The starting design was a nanobody modelled against an archaeal sigma 54 modulation protein/ribosomal protein S30EA, with CDR2 lying along a target helix and CDR3 spanning that helix and a neighbouring strand.

Target: MGKVNQKEFIKFVGIKEEDSFERSQAIAEGEKTFLKLKPIIKSETNLKVHVKAFEVEGRRKKYSVTSMLRSPDHFFEAKSEKWAFLEAVRDSLKTLELTVKRKMKR

Starting nanobody: QVQLVESGGGLVRPGGSLRLSCAASGSSVSDLSMGWYRQAPGKQRELVARILLNGETIYADSVKGRFTISRDNAKNAVYLQMNSLKPEDTAVYYCNAFSYGVNGGEYWGQGTQVTVSS

Predicted structure:
């Protein structure tokens, strides 16, 4: 078995068509968020970042990014729509971070 | 699937240096986010250093300025250069990787012992 703990992982969906540099930046942002939030949750946790790109009026792509943090006892979700890929990813992750910290710290 | 094998641990005196190596197979290290964690007896496992997919590095405060993480694509390995070692650095050091995409997941090595003692 190559995987030690598949339940504690980070997954990105819908980023294959993006520039390789921007993909690596988005992944790094997700990793930093995960490393920051994992100790707060204290249980097996995964992060999923789902990116959808769609054209508006046949011209420019707009991005809808949903970031989800899931554990046995908790589920947190944040969504962002922006014209820039990285902006949408960063905004979604920052919103997720703030949500988790607010709810878990009271 | 990704397999990680650590090496380079051992016994060293305070102030000494060691270089840990983590050889990866099943994926290129250029496609992995990799790092080192350590666990001392009676303590929780803690992050030591990480090199992210974009090349950015993260260090625990306790090791900043003393430890350097690097990636060598030709050797398909990640290294942890540990300088100015202290007794507090004594621990089992584990290599960790995050792999993204279809084969996404977290992978760990078996660990290598580092002992810093007079």

Numbering is sequential along each chain, not by an antibody scheme. The binder's Ser33 (CDR1) and residues 52 to 56 (CDR2) faced the target helix spanning Ser24 to Leu35, while its Phe98 and Tyr100 (CDR3) also reached Ile10 on the strand. Below, mutated residues belong to the binder and their contact partners to the target. All structures and binding effects were computed, not measured, and may be mistaken.

The first candidate changed leucine 52, which rested against Ala28, Glu31 and Lys32, to arginine. The model expected binding to fall sharply. No reliable pose emerged; a long, positive side chain may fit poorly beside Lys32.

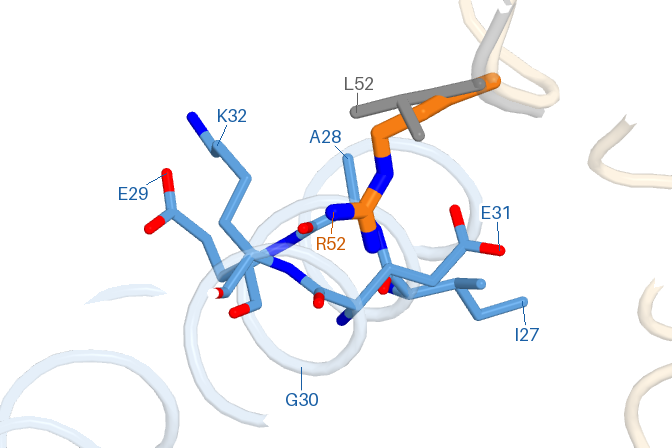
Leucine 52 to arginine, overlaid on the incumbent's pose near Ala28, Glu31 and Lys32 (old side chain gray, new orange, target blue). Each close-up shows one of several predicted models, with close polar atoms joined by dashes; the description keeps to bonds found in a majority of the models.

Next came serine 33 to tyrosine and tyrosine 100 to leucine. Both original residues hydrogen-bonded to Glu31, and Tyr100 also contacted Ile10, Phe12 and Ile27. Introducing the pair greatly lowered predicted affinity, leaving the placement uncertain. Leucine cannot replace the hydroxyl's bond, and tyrosine may have crowded position 33.

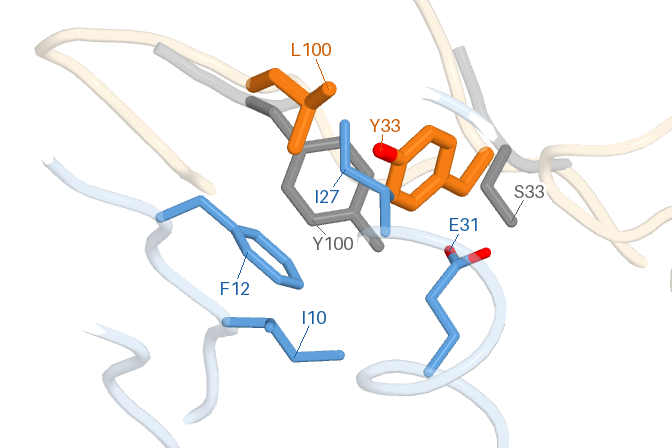
Serine 33 to tyrosine and tyrosine 100 to leucine, overlaid near Ile10, Phe12, Ile27 and Glu31.

Phenylalanine 98, which lay against Ile10 and Phe34, was changed to tryptophan. Engineered into the incumbent, the mutation markedly loosened modelled binding. No dependable pose was found, so contacts could not show why the larger ring fared poorly in this background.

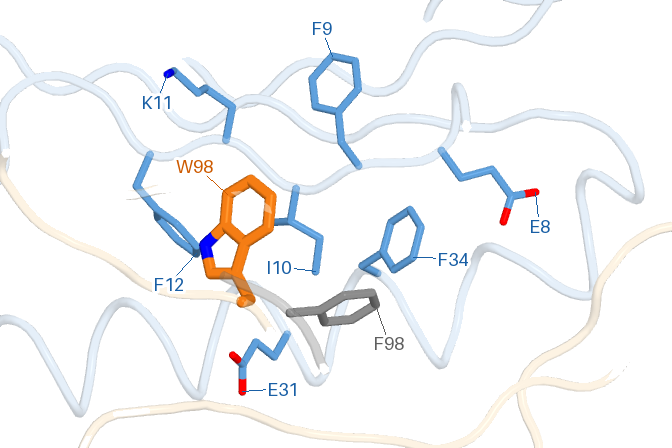
Phenylalanine 98 to tryptophan near Ile10, Glu31 and Phe34.

Phenylalanine 98 to tryptophan was then paired with tyrosine 107 to phenylalanine, at a residue that only grazed Val4. This variant's predicted hold was much weaker than the incumbent's. Its placement was again unresolved, so removing the peripheral hydroxyl evidently offered no rescue.

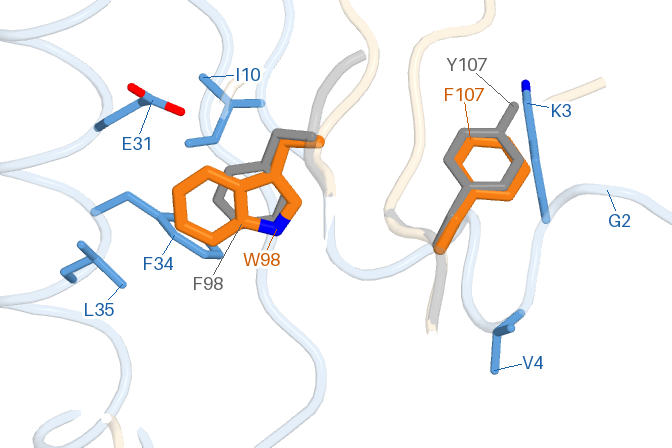
Phenylalanine 98 to tryptophan and tyrosine 107 to phenylalanine, overlaid near Val4, Ile10 and Phe34.

Another candidate combined leucine 52 to proline, at the helix contact, with tyrosine 107 to histidine, beside Val4. With these mutations, the computed interaction was severely undermined and no pose was trustworthy. Proline may have distorted CDR2, although its effect was not isolated.

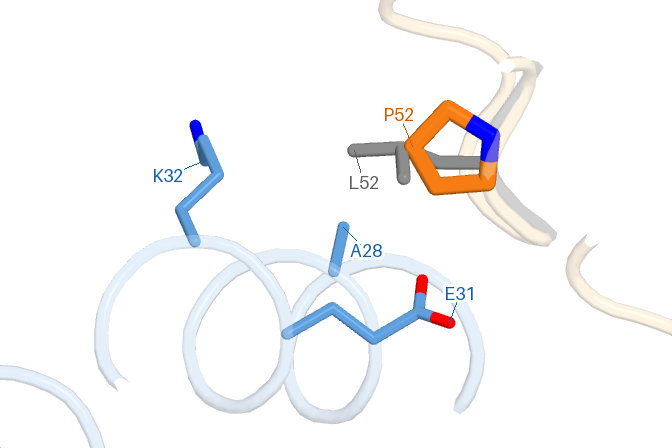
Leucine 52 to proline, overlaid near Ala28, Glu31 and Lys32.

Leucine 53, which touched Ser24 and Ile27, became isoleucine, while glycine 104, without a steady partner, became phenylalanine. So edited, the binder was predicted to bind more strongly, and it became the incumbent. Ile53 kept both contacts and added a backbone hydrogen bond to Glu31, while Phe104 lay against Lys11. The binder's Glu56 stopped packing against Lys32 but kept its salt bridge. A better seat on the helix, added strand coverage, or both could explain the gain.

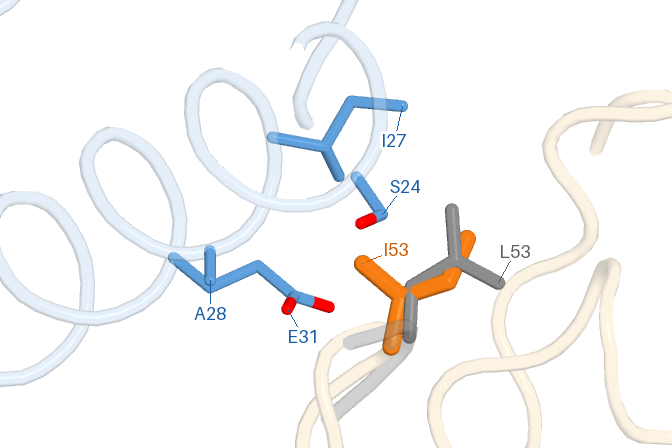
Leucine 53 to isoleucine near Ser24, Ile27, Ala28 and Glu31.

Isoleucine 53 to threonine, at the contact with Ser24 and Ile27, was tested with tyrosine 107 to aspartate, at a residue now resting on Val4. The model expected binding to drop steeply and could not settle on a pose. Both mutations put polar groups against hydrocarbon, probably weakening the packing.

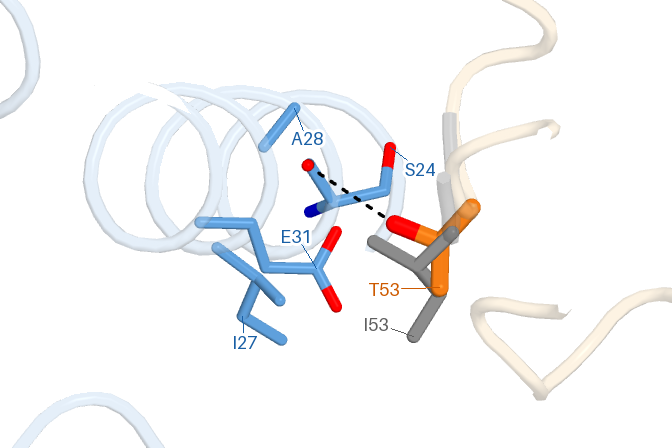
Isoleucine 53 to threonine near Ser24, Ile27, Ala28 and Glu31.

Leucine 52 to phenylalanine accompanied tyrosine 100 to asparagine. The leucine sat against Ala28, Glu31 and Lys32; the tyrosine now touched Ile27 and hydrogen-bonded to Glu31. Introducing both cut predicted affinity substantially, with no credible pose. The new ring may have been too bulky, or asparagine too short.

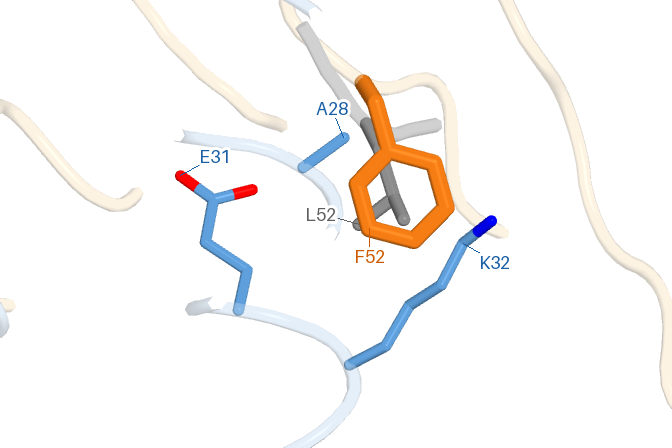
Leucine 52 to phenylalanine near Ala28, Glu31 and Lys32.

Serine 33, bonded to Glu31, was changed to histidine, and phenylalanine 98, now against Phe9 and Ile10, to valine. Engineered into the incumbent, these mutations greatly loosened predicted binding. The binder shifted to a different pose, with His33 merely brushing Ile27 and Glu31, and Val98 against Glu31. Losing both the serine's bond and the ring's strand contact plausibly unseated it.

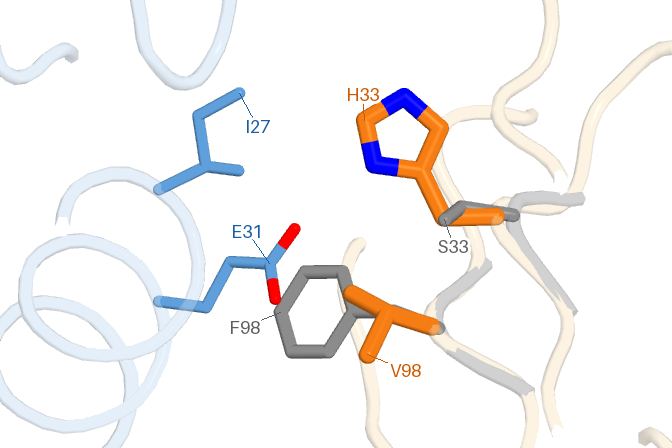
Serine 33 to histidine and phenylalanine 98 to valine near Ile27 and Glu31, with the incumbent overlaid on the new pose.

Isoleucine 53 to asparagine and glutamate 56 to tyrosine altered the residues that met Ile27 and paired with Lys32, respectively. In this variant, the modelled hold was far weaker and the orientation uncertain. Giving up a hydrophobic contact and a salt bridge together was the likely cause.

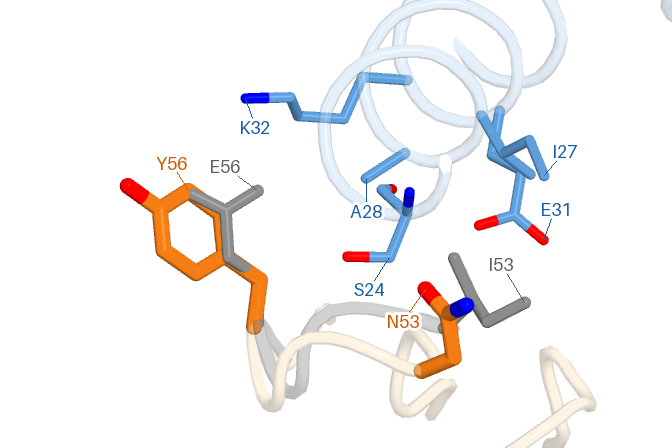
Isoleucine 53 to asparagine and glutamate 56 to tyrosine, overlaid near Ser24, Ile27 and Lys32.

Serine 33 to asparagine, at the Glu31 bond, was combined with phenylalanine 98 to arginine, beside Phe9 and Ile10. Owing to this pair, the predicted interaction was badly undermined, and no convincing pose remained. Arginine may have brought charge to a hydrophobic patch, or asparagine may have missed the serine's bonding geometry.

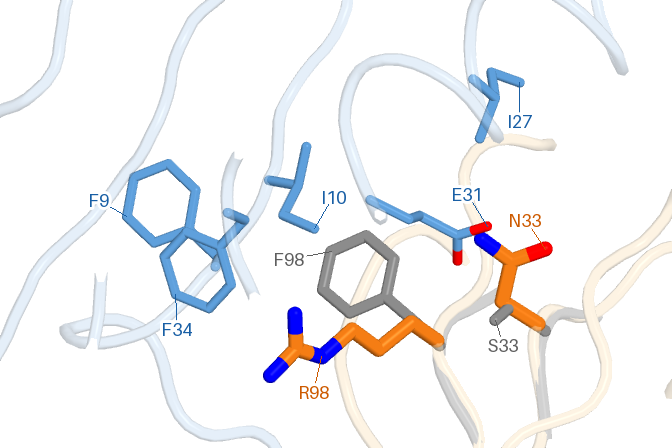
Serine 33 to asparagine and phenylalanine 98 to arginine, overlaid near Phe9, Ile10 and Glu31.

Asparagine 54, which contacted Ser24, Gln25 and Ala28 and hydrogen-bonded to Gln25, was changed to serine. With this mutation alone, the binder was expected to bind much less strongly. No firm pose was obtained; serine was probably too short to preserve the amide's bond and packing.

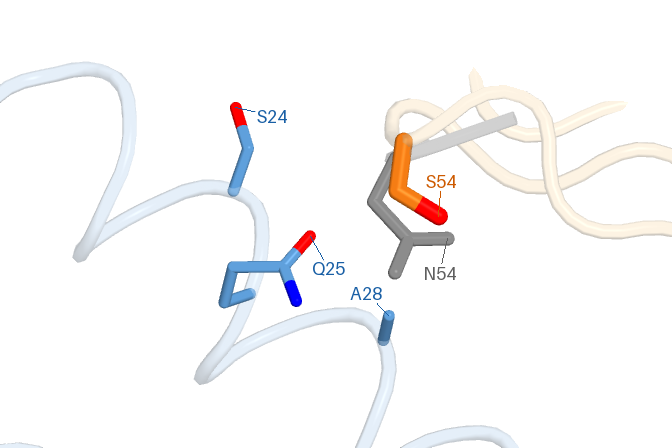
Asparagine 54 to serine near Ser24, Gln25 and Ala28.

Glycine 55, which had no steady partner, became asparagine, while glutamate 106, which skimmed Lys3, Val4, Asn5 and Glu8, became tryptophan. The model expected binding to rise, and this candidate became the incumbent. Asn55 made no lasting contact, but Trp106 hydrogen-bonded to the Glu8 backbone. Elsewhere in the binder, Arg50 gained a salt bridge to Glu31, while Ile53 lost its bond to that residue and Tyr100 its packing there. Replacing an acid near Glu8 with a hydrogen-bonding ring was the likelier source of the gain, though it was not tested alone.

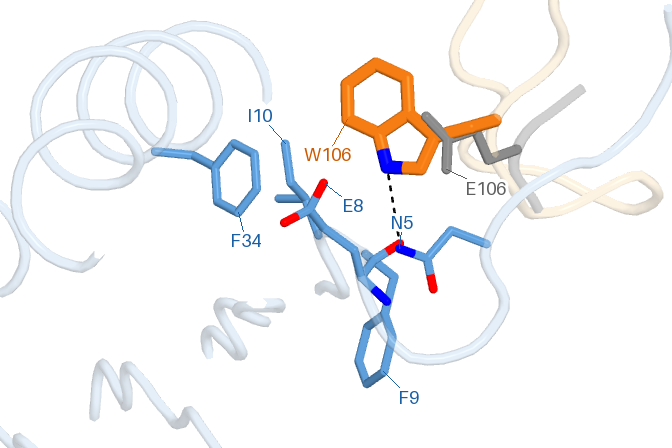
Glutamate 106 to tryptophan near Glu8, Phe9, Ile10 and Phe34.

Phenylalanine 98, resting on Phe9 and Ile10, was again changed to tryptophan. Introducing it into this incumbent raised predicted affinity, and it was carried forward. Trp98 contacted Ile10, Glu31, Phe34 and Leu35, bridging strand and helix. Ile53 reached Ala28, and it and Tyr100 recovered their Glu31 interactions, while the Arg50 salt bridge and Trp106 hydrogen bond disappeared. Since the same mutation had fared badly in the starting design, the intervening changes presumably allowed the larger ring to fit.

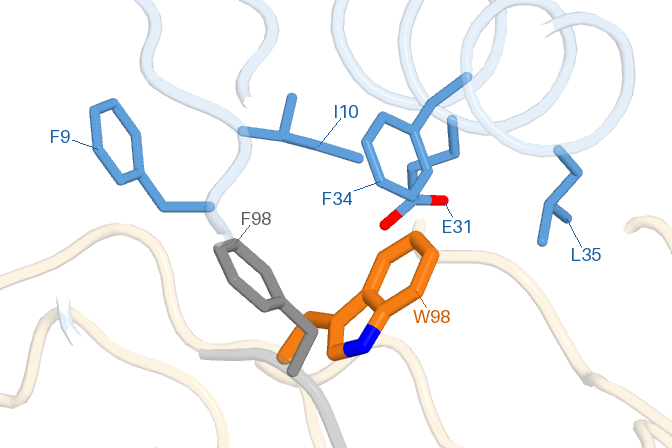
Phenylalanine 98 to tryptophan near Ile10, Glu31, Phe34 and Leu35.

Serine 99, without a steady partner, was changed to aspartate, and tryptophan 106, now packed against Glu8, Phe9, Ile10 and Phe34, to glutamate. Engineered into the incumbent, the pair loosened computed binding considerably. Asp99 found no partner, Glu106 only grazed Glu8, and Ile53 left Ala28. Exchanging broad aromatic packing for an acid near another acid probably contributed most.

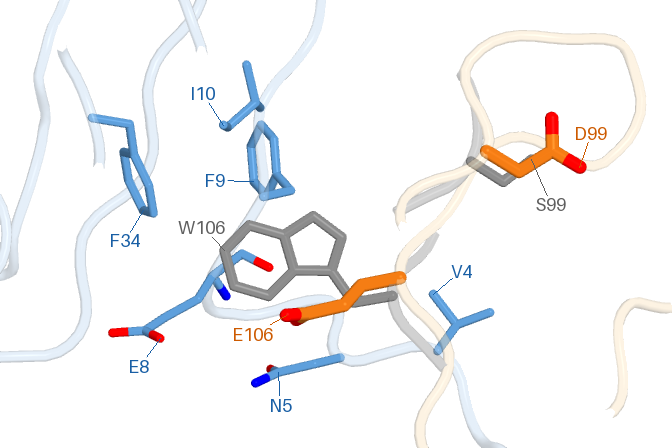
Serine 99 to aspartate and tryptophan 106 to glutamate near Glu8, Phe9, Ile10 and Phe34.

Tryptophan 106 to glutamate was also combined with glutamate 56 to aspartate, at the salt bridge to Lys32. This variant's predicted hold was far weaker. Asp56 kept the bridge and packed against Lys32, whereas Glu106 again made only slight contact with Glu8, pointing to the lost tryptophan as the shared cause.

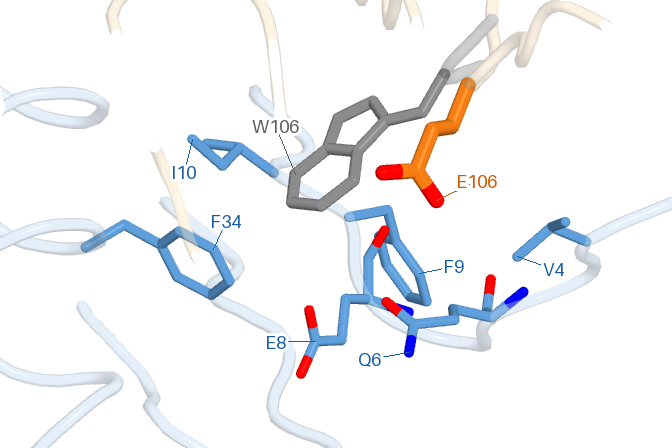
Tryptophan 106 to glutamate near Glu8, Phe9, Ile10 and Phe34.

The best design overall carried Ile53, Asn55, Trp98, Phe104 and Trp106. It had a confidently modelled interface and was predicted to bind far better than the start.

Final nanobody: QVQLVESGGGLVRPGGSLRLSCAASGSSVSDLSMGWYRQAPGKQRELVARILINNETIYADSVKGRFTISRDNAKNAVYLQMNSLKPEDTAVYYCNAWSYGVNFGWYWGQGTQVTVSS

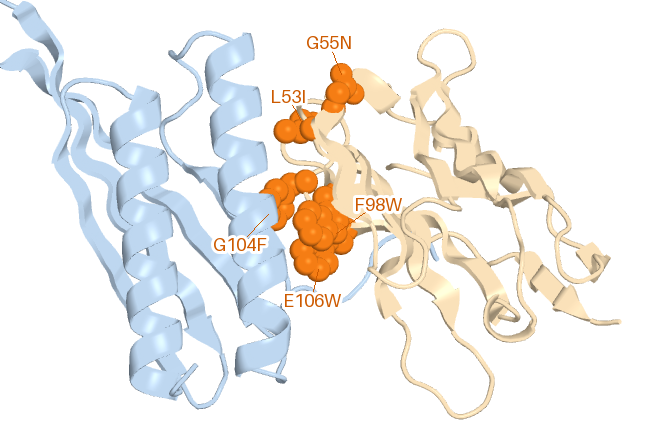
The final complex, with the target pale blue, the binder pale orange and side chains differing from the start as orange spheres.

Against this target, the predictions favored aromatic coverage of the strand and adjoining helix by CDR3. In the binder, Trp98 and Trp106 shared the target's Ile10 and Phe34, Phe104 covered Phe9 to Lys11, and Tyr100 spanned Ile10, Phe12 and Ile27. Along the helix, the predictions favored aliphatic side chains at binder positions 52 and 53, an amide at 54 for Gln25, an acid at 56 for Lys32, and hydroxyls at 33 and 100 for Glu31. They disfavored arginine at 52, serine at 54, and combinations that put polar residues at 53, stripped the rings from 98 or 100, or returned an acid to 106. Tryptophan at 98 was favored only after other positions had changed, so a mutation rejected in one background could merit retesting in another.